# Reading an antibody interface with S-protein homolog 7

The target, S-protein homolog 7 from Arabidopsis thaliana: SKLFPKNQLYFRNSFNRNYDILTVHCKSDKDDLGIHTVARSYVYFFKFGDSIFGDTEIVCTLNHGVSATKYKVTFTAYKESRFVIRFGAIKIWEARDDGIYLTDEDHDAVKMYGW

The starting antibody Fv: VH: EVQLVESGGGLVQPGGSLRLSCAASGFTSDIRSMNWVRQAPGKGLEWVGEIFRLYRYVTTHYAESVKGRFTISRDDSKNSLYLQMNSLKTEDTAVYYCARTDNEETDTEITLLGFDPWGQGTTVTVSS VL: DIVMTQTPLSLSVTPGQPASISCKSSQSLLLSNGITYLNWVLQKPGQSPQRLIYEGSNRASGVPDRFSGSGSGTDFTLKISRVEAEDVGVYYCMQTLGVPTFGQGTKLEIK

Computed backbone of the complex, before any changes:
């Protein structure tokens, strides 16, 4: 293919104290990628290209927990930079017991959100 | 075609430390997940911990029985996995195996297909 | 942790006869994605463990078709249609839905 390298978003269930199932639901302004369940140590991912208008944004909702105790966080998982042109971004989102972490090609894991 | 060889086992006193190594050879470019599993004399298998890598992302997890005492690390330049064991107890006496988590990448998932291959094991004896 | 319980713990079989090993989990190992997080492992005498079955019923490469795995969420069975001398060893079930855990093992011997 002659495609430029696609961006890749990965979502890993890293719960360590129990085996909560992680649910991931990502959307862009054009596409709803559906609900995906992720067991401990497993990974859901998808690839996508940036918009020709430079405005690609992927918003994701991560859920875990059961019945009486449910956790839900919605955040921007990817946004195309208007100041830096980069093809083939890699974002690794990790659900840990204490929050949601991000690792990318430039940075080691950093806690981005709490539950 | 991946082969795993453990080393570093031996006799150590309670409270002591020991470092196990697992050298990987063969086709190793896609190894994402490695495990330590142990087997006490005459007993069954017990998972000890794992280390997982995807690009720059690296994480470890441990069984409750060893948490805080054991540390797993890897050195990709040497295709090696390490188990640092501190504050050893007599119940840590076992044959220690390293094992790769086999996996498959689909369009949207990295799925785990169990442990394959396993190394031949190295024996740790913790005794006064 | 998910508890895995194997029965029987020991089995003595005449060559050529079938064998069946049961494994029960303390919770369902089948997720809505259709995956069953259950593996079978064999440890032959004096050898390291080796993979037999993954995802409940898939035979690993090189495993003879006389081995089959089946199950229903929490109840799993490994069957050997015709036991051979090379099948001697200890069989373990292992789950990977949570922190990996093994059954106690089933020792298979030739009568």
């Amino acid at each position: 293919s002659k495609l430029f390298p696609k961006n890749q978003l990965y979502f890993r269930n890293s719960f360590n104290r129990n085996y909560d199932i992680l649910t991931v639901h990502c959307k862009s302004d054009k596409d709803d990628l559906g609900i995906h369940t992720v067991a401990r140590s497993y990974v859901y991912f998808f690839k996508f290209g940036d918009s020709i208008f430079g405005d690609t944004e992927i918003v994701c909702t991560l859920n875990h927990g059961v019945s009486a105790t449910k956790y839900k966080v919605t955040f921007t998982a990817y946004k195309e930079s208007r100041f830096v042109i980069r093809f083939g971004a890699i974002k690794i989102w990790e659900a840990r017991d204490d929050g949601i972490y991000l690792t990318d090609e430039d940075h080691d894991a950093v806690k981005m959100y709490g539950w | 075609e991946v082969q795993l060889v453990e080393s570093g086992g031996g006799l150590v006193q309670p409270g002591g430390s020991l470092r196990l190594s697992c050298a990987a050879s063969g086709f190793t470019s896609d190894i994402r997940s490695m495990n330590w599993v142990r087997q006490a004399p005459g007993k069954g298998l017990e998972w000890v911990g794992e280390i997982f890598r995807l690009y720059r992302y690296v994480t470890t997890h441990y069984a409750e029985s060893v948490k805080g005492r054991f540390t797993i690390s890897r050195d990709d330049s040497k295709n090696s996995l390490y188990l640092q064991m501190n504050s050893l107890k007599t119940e840590d006496t076992a044959v220690y195996y390293c094992a790769r988590t086999d996996n498959e990448e689909t369009d949207t998932e990295i799925t785990l297909l169990g442990f394959d291959p396993w190394g031949q094991g190295t024996t740790v004896t913790v005794s006064s | 942790d998910i508890v895995m319980t194997q029965t029987p713990l020991s089995l003595s079989v005449t060559p050529g006869q079938p064998a069946s090993i049961s494994c029960k989990s303390s919770q369902s190992l089948l997720l809505s994605n259709g995956i069953t997080y259950l593996n079978w492992v064999l440890q032959k005498p004096g050898q390291s463990p080796q993979r037999l079955i993954y995802e409940g019923s898939n035979r690993a490469s090189g495993v003879p078709d006389r081995f089959s795995g089946s199950g229903s969420g929490t109840d799993f069975t490994l069957k050997i249609s015709r036991v051979e001398a090379e099948d001697v060893g200890v069989y373990y079930c292992m789950q990977t839905l949570g922190v990996p855990t093994f059954g106690q093992g089933t020792k298979l011997e030739i009568k």

The site spans target strands carrying Tyr10, Arg12, Ser41 to Phe45 and Ile92, plus neighbouring loops. Antibody residues are marked HC (heavy chain) or LC (light chain) and numbered sequentially along each chain; unmarked residues are the target's. All structures and outcomes here are computed, not measured. Each mutant is built on and compared with the incumbent, the best design so far.

## The heavy-chain loops

Is complex formation predicted to be favoured or disfavoured by HC Tyr55His + HC Glu105Arg?

Neither, so the incumbent stays. In CDR-H2, the histidine keeps Tyr10 and Ile90 as partners, loses Ile92 and hydrogen-bonds to Tyr10. In CDR-H3, the arginine preserves packing against Phe45 and adds hydrogen bonds to Gln8 and Tyr10, without net benefit.

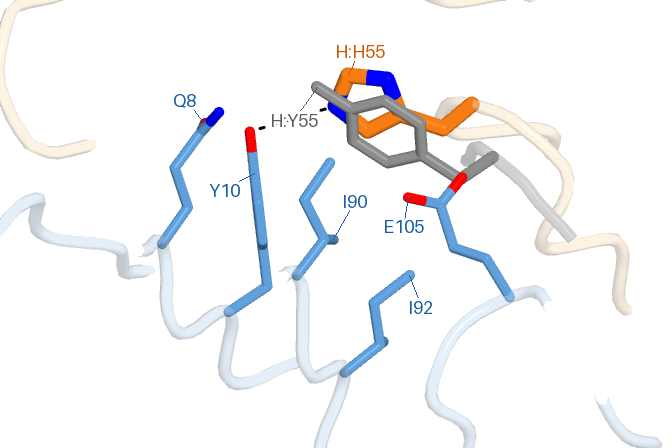
HC Tyr55His near Gln8, Tyr10, Ile90 and Ile92, with the old side chain gray, the new one orange and target residues blue. The close-ups each come from a single predicted structure, whose polar contacts are dashed; the description keeps to bonds found in a majority of the models.

Is HC Tyr57Phe + HC Thr108Arg predicted to bind better than the incumbent, worse or the same?

Worse. Phenylalanine keeps the ring's packing but lacks the hydroxyl that bonded to Arg12, Ser14 and Glu94. The arginine keeps threonine's backbone bond to Phe45 but loses its contact with Tyr44. Either loss could matter.

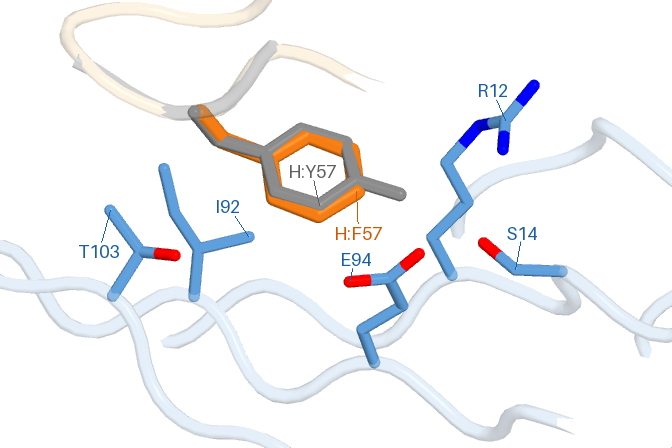
HC Tyr57Phe beside Arg12, Ser14 and Glu94.

What happens to modelled binding with HC Leu112Asp?

It improves, and this mutant becomes the incumbent. Leucine lay against Ser41 and Tyr42; aspartate stays against Tyr42 and adds a backbone hydrogen bond to it, while HC Glu50 loses its bond to Ser41. CDR-H3 may sit better along the strand in this background.

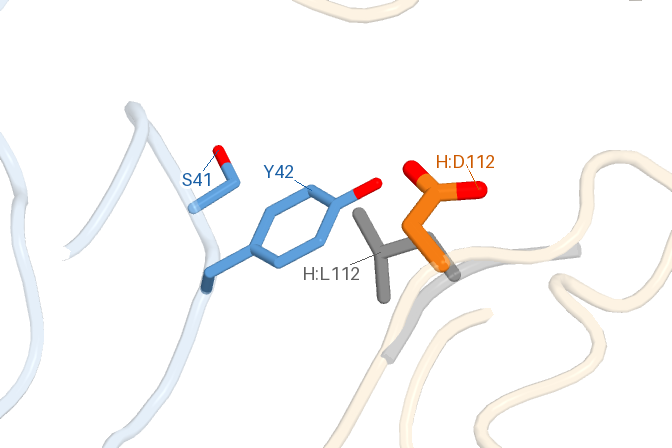
HC Leu112Asp beside Ser41 and Tyr42.

## CDR-L3 and its heavy-chain neighbours

Is LC Leu97Asp + LC Gly98Phe predicted to be affinity-enhancing, affinity-reducing or neutral?

Affinity-reducing. Both original CDR-L3 residues only graze the target. The aspartate gains a backbone bond with Arg40, and the phenylalanine meets Tyr19 and Ile21. However, CDR-H2 loses contacts with Ile92, Thr103 and Asp106, which may outweigh these gains.

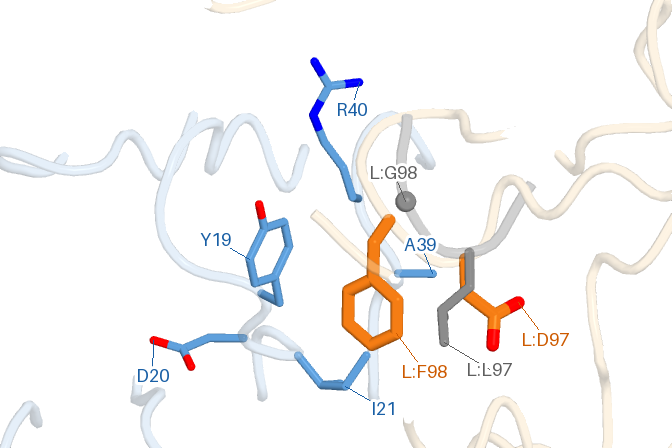
LC Leu97Asp + LC Gly98Phe near Tyr19, Ile21 and Arg40.

Does HC Leu54Tyr retain less predicted affinity than the incumbent?

No, about the same, and it is not kept. The ring maintains leucine's contacts with Tyr10 and Ile92 and reaches Val43. Neighbouring HC Tyr55 stops packing against Tyr10 and Ile92, suggesting that the two rings compete for one surface.

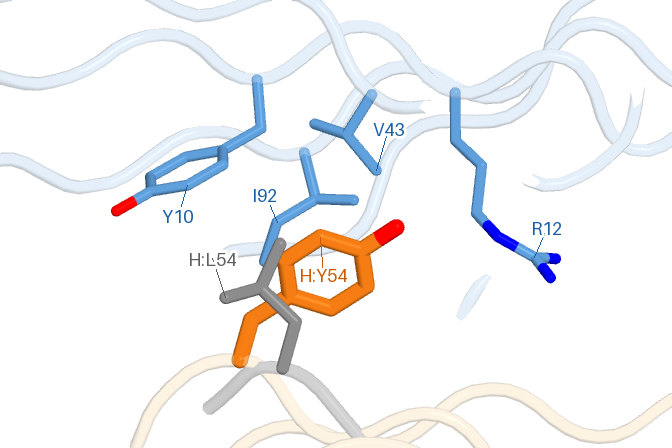
HC Leu54Tyr among Tyr10, Val43 and Ile92.

Is HC Tyr55Ala + HC Thr106Trp expected to hold the target more tightly?

Seemingly not; its modelled grip loosens greatly. Alanine removes a ring that covered Tyr10, Ile90 and Ile92, while tryptophan adds bulk where threonine just brushed Phe45. The complex cannot be modelled reliably, so no new contacts can apportion the blame.

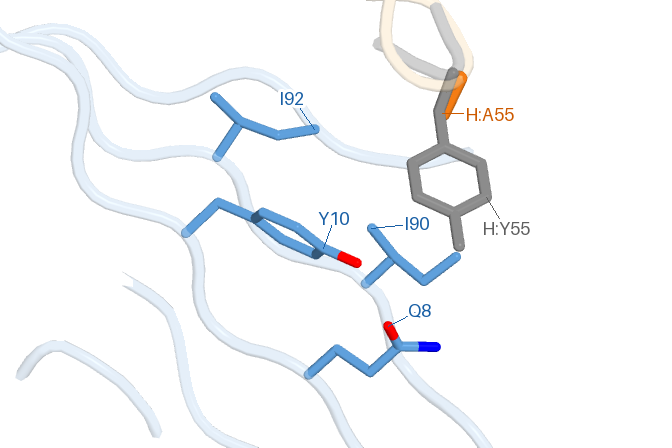
HC Tyr55Ala with Tyr10, Ile90 and Ile92.

Does the prediction favour or disfavour complex formation with HC Tyr57Gln?

It disfavours it. Glutamine still rests against Ile92, Glu94 and Thr103 and bonds to Glu94, but gives up Arg12 and Ser14. HC Arg56 and HC Asp112 also lose contacts, so the cost may be spread across the interface.

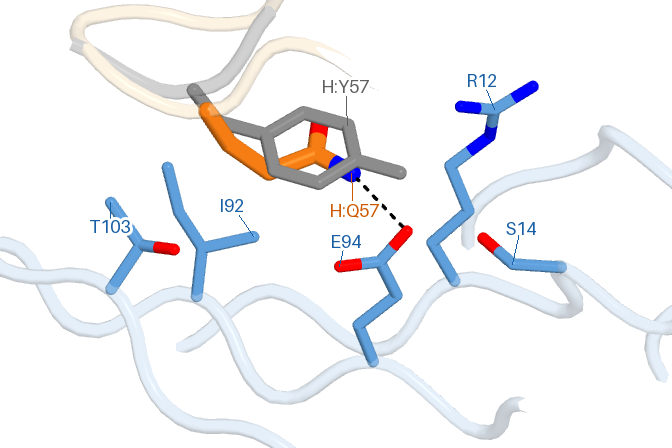
HC Tyr57Gln near Arg12, Ser14 and Glu94.

Is computed binding better, worse or the same with HC Glu50Gln + LC Val99Tyr?

Worse. The tyrosine leans on Arg40, which valine only skimmed. Glutamine, like the glutamate in this incumbent, makes little contact, but the replacement removes a negative charge near Arg12 and Arg40. Lost attraction or added bulk could be responsible.

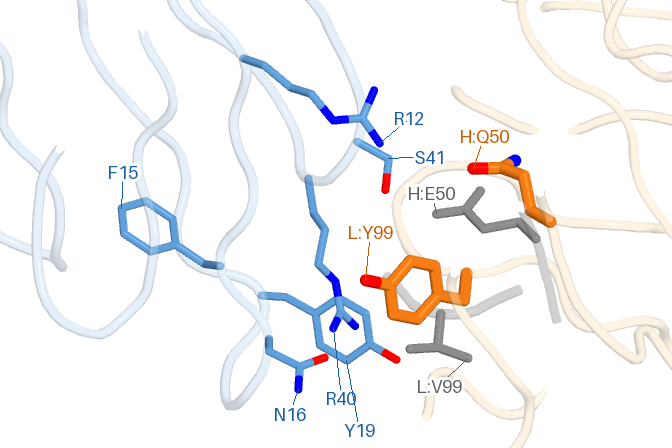
HC Glu50Gln + LC Val99Tyr around Arg12, Asn16 and Arg40.

## Around Arg40 and Tyr42

What happens to predicted binding if we go with HC Thr111Trp?

It gets far weaker. Threonine hardly reaches Tyr42, whereas tryptophan packs against it. CDR-H2 meanwhile trades some packing for hydrogen bonds. The rigid indole may disturb the fit, though these contacts do not explain so large a drop.

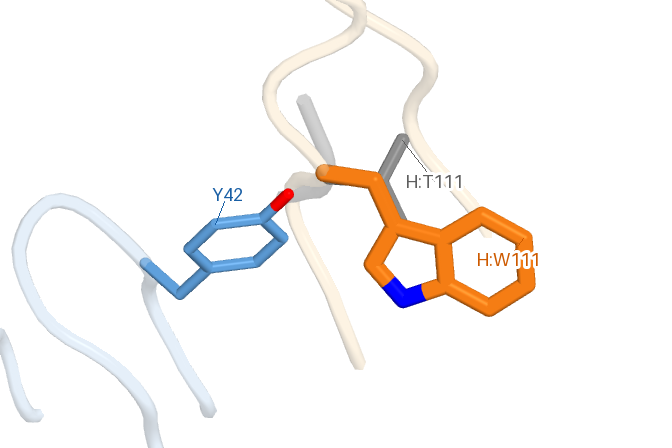
HC Thr111Trp beside Tyr42.

Would you classify LC Thr96Asn + LC Val99Ile as enhancing, reducing or neutral for predicted affinity?

Slightly enhancing, and both replacements are carried forward. The asparagine has no persistent contact, where threonine grazed Arg40. Isoleucine, one carbon larger than valine, settles against Arg40. That packing could help, but its contribution is not isolated.

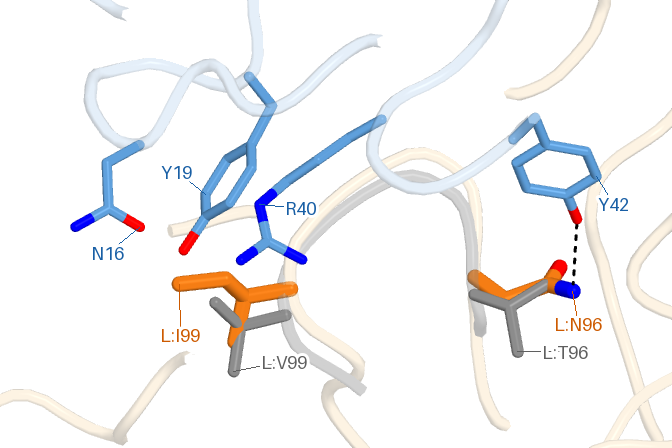
LC Thr96Asn + LC Val99Ile near Asn16, Arg40 and Tyr42.

Does HC Asp107Glu + HC Thr111Arg retain less computed affinity than the incumbent?

No, it holds slightly more and takes over as incumbent. Either acid makes only glancing contact with Phae45, while the arginine now lies against Tyr42. Its flexible chain may fit where tryptophan's ring is poorly tolerated, though the gain belongs to the pair.

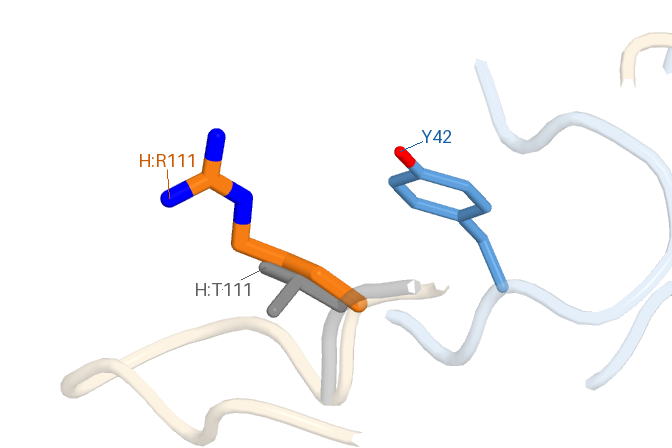
HC Thr111Arg beside Tyr42.

## The strand face around Tyr10 and Arg12

Does HC Tyr57Ala hold the target more tightly in the model?

Seemingly yes, slightly, and it is kept. Alanine forfeits the hydrogen bonds to Arg12, Ser14 and Glu94 but still touches Ile92 and Thr103. HC Thr59 now bonds to Glu94, and HC His61 to the Ser14 backbone. A small side chain may give these neighbours room to compensate.

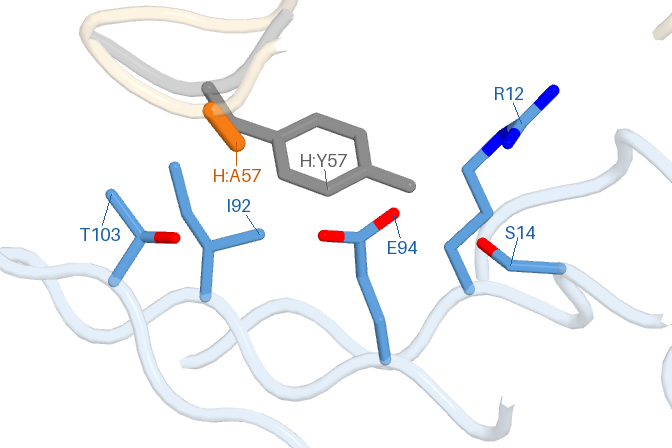
HC Tyr57Ala among Arg12, Ile92, Glu94 and Thr103.

Is modelled complex formation favoured or disfavoured by HC Tyr55Gly?

Neither, and the tyrosine stays. Its packing against Tyr10, Ile90 and Ile92 shrinks to a faint touch on Ile92. This tolerance casts suspicion on HC Thr106Trp in the earlier pair, although the background and the replacement both differ.

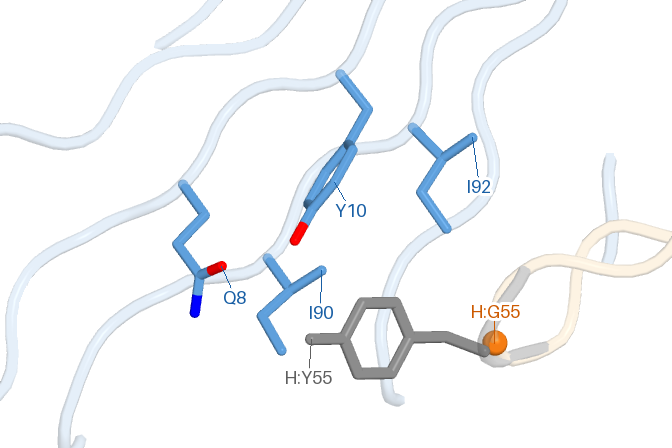
HC Tyr55Gly near Tyr10, Ile90 and Ile92.

Is HC Ala57Asn + LC Asn33Asp better, worse or the same for predicted binding?

The same, so neither is kept. The new asparagine adds hydrogen bonds to Arg12, Glu94 and Thr103, perhaps offset by HC Glu50 losing its Arg12 salt bridge and HC Thr59 its Glu94 bond. The CDR-L1 position remains at the fringe, near Thr37.

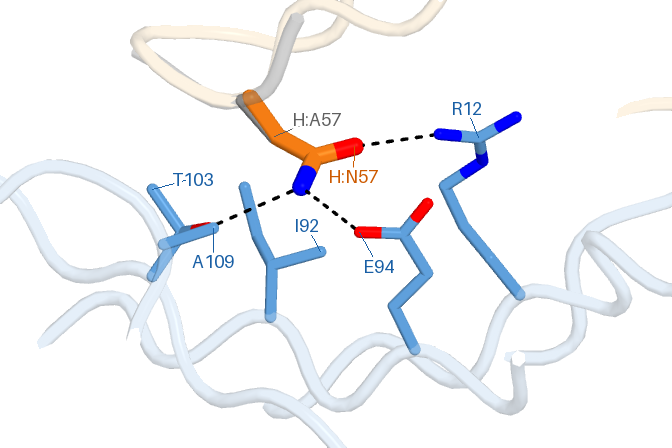
HC Ala57Asn beside Arg12, Glu94 and Thr103.

What becomes of predicted binding with HC Phe52Glu + LC Gln27Arg?

It is roughly unchanged, and the incumbent stands. Phenylalanine rested on Arg12; glutamate forms a salt bridge with it and bonds to Ser41. HC Glu50 loses its own bridge, so one acid apparently substitutes for another. The light-chain arginine contacts Tyr19, as glutamine did.

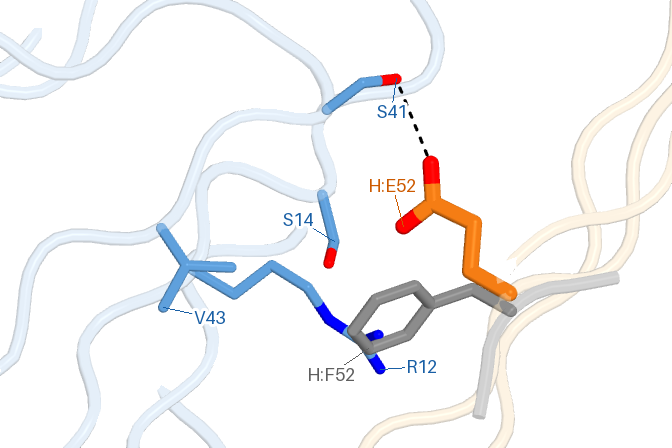
HC Phe52Glu near Arg12 and Ser41.

Is HC Ile110Leu + HC Asp112Leu expected to enhance affinity, reduce it or be neutral?

Neutral, and it is not adopted. HC Leu110 loses Tyr10 but keeps Val43 and Phae45. HC Leu112 swaps a hydrogen bond to Ser41 for packing. The backbone bonds to Val43 and Tyr42 both survive, which may explain why the aspartate now seems dispensable.

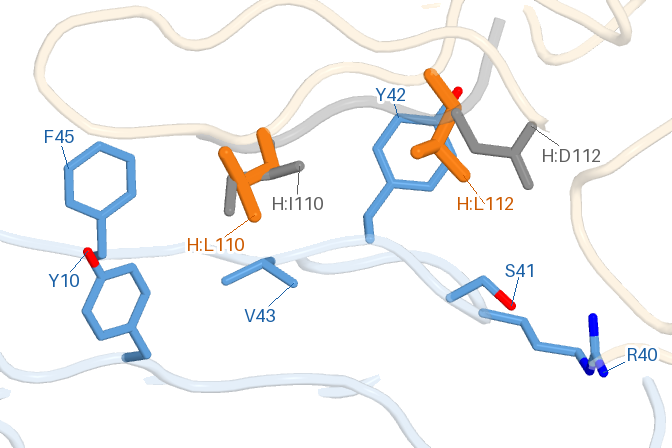
HC Ile110Leu + HC Asp112Leu with Tyr10, Ser41, Tyr42, Val43 and Phe45.

## The whole interface

The best design combines HC Tyr57Ala + HC Asp107Glu + HC Thr111Arg + HC Leu112Asp + LC Thr96Asn + LC Val99Ile and is predicted to bind far better than the start.

Its sequence: VH: EVQLVESGGGLVQPGGSLRLSCAASGFTSDIRSMNWVRQAPGKGLEWVGEIFRLYRAVTTHYAESVKGRFTISRDDSKNSLYLQMNSLKTEDTAVYYCARTDNEETETEIRDLGFDPWGQGTTVTVSS VL: DIVMTQTPLSLSVTPGQPASISCKSSQSLLLSNGITYLNWVLQKPGQSPQRLIYEGSNRASGVPDRFSGSGSGTDFTLKISRVEAEDVGVYYCMQNLGIPTFGQGTKLEIK

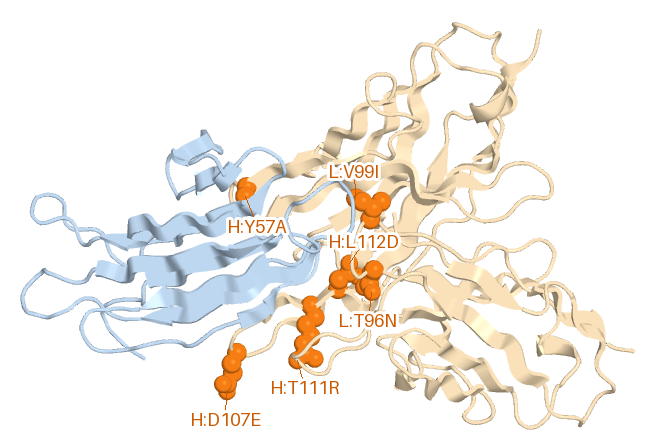
The final complex, with the target pale blue, the antibody pale orange and side chains differing from the start as orange spheres.

The predictions favour a CDR-H3 that follows the target's strand, with backbone bonds from HC positions 108, 110 and 112 to Phae45, Val43 and Tyr42. A branched hydrophobic residue suits HC 110, and arginine suits HC 111, at least alongside HC Glu107. Aspartate's advantage at HC 112 appears to depend on context.

In CDR-H2, they favour an acid within reach of Arg12, hydrophobic cover for Tyr10 and Ile92 from HC 54, and a small residue at HC 57. The rings at HC 52 and HC 55 appear replaceable. In CDR-L3, they favour isoleucine at LC 99 against Arg40, paired with LC Asn96.

They argue against tryptophan at HC 111 and glutamine at HC 57, and, less certainly because the replacements came in pairs, against large aromatics at HC 106, LC 98 and LC 99. An added contact often coincides with losses elsewhere, so each replacement is best judged across the whole interface.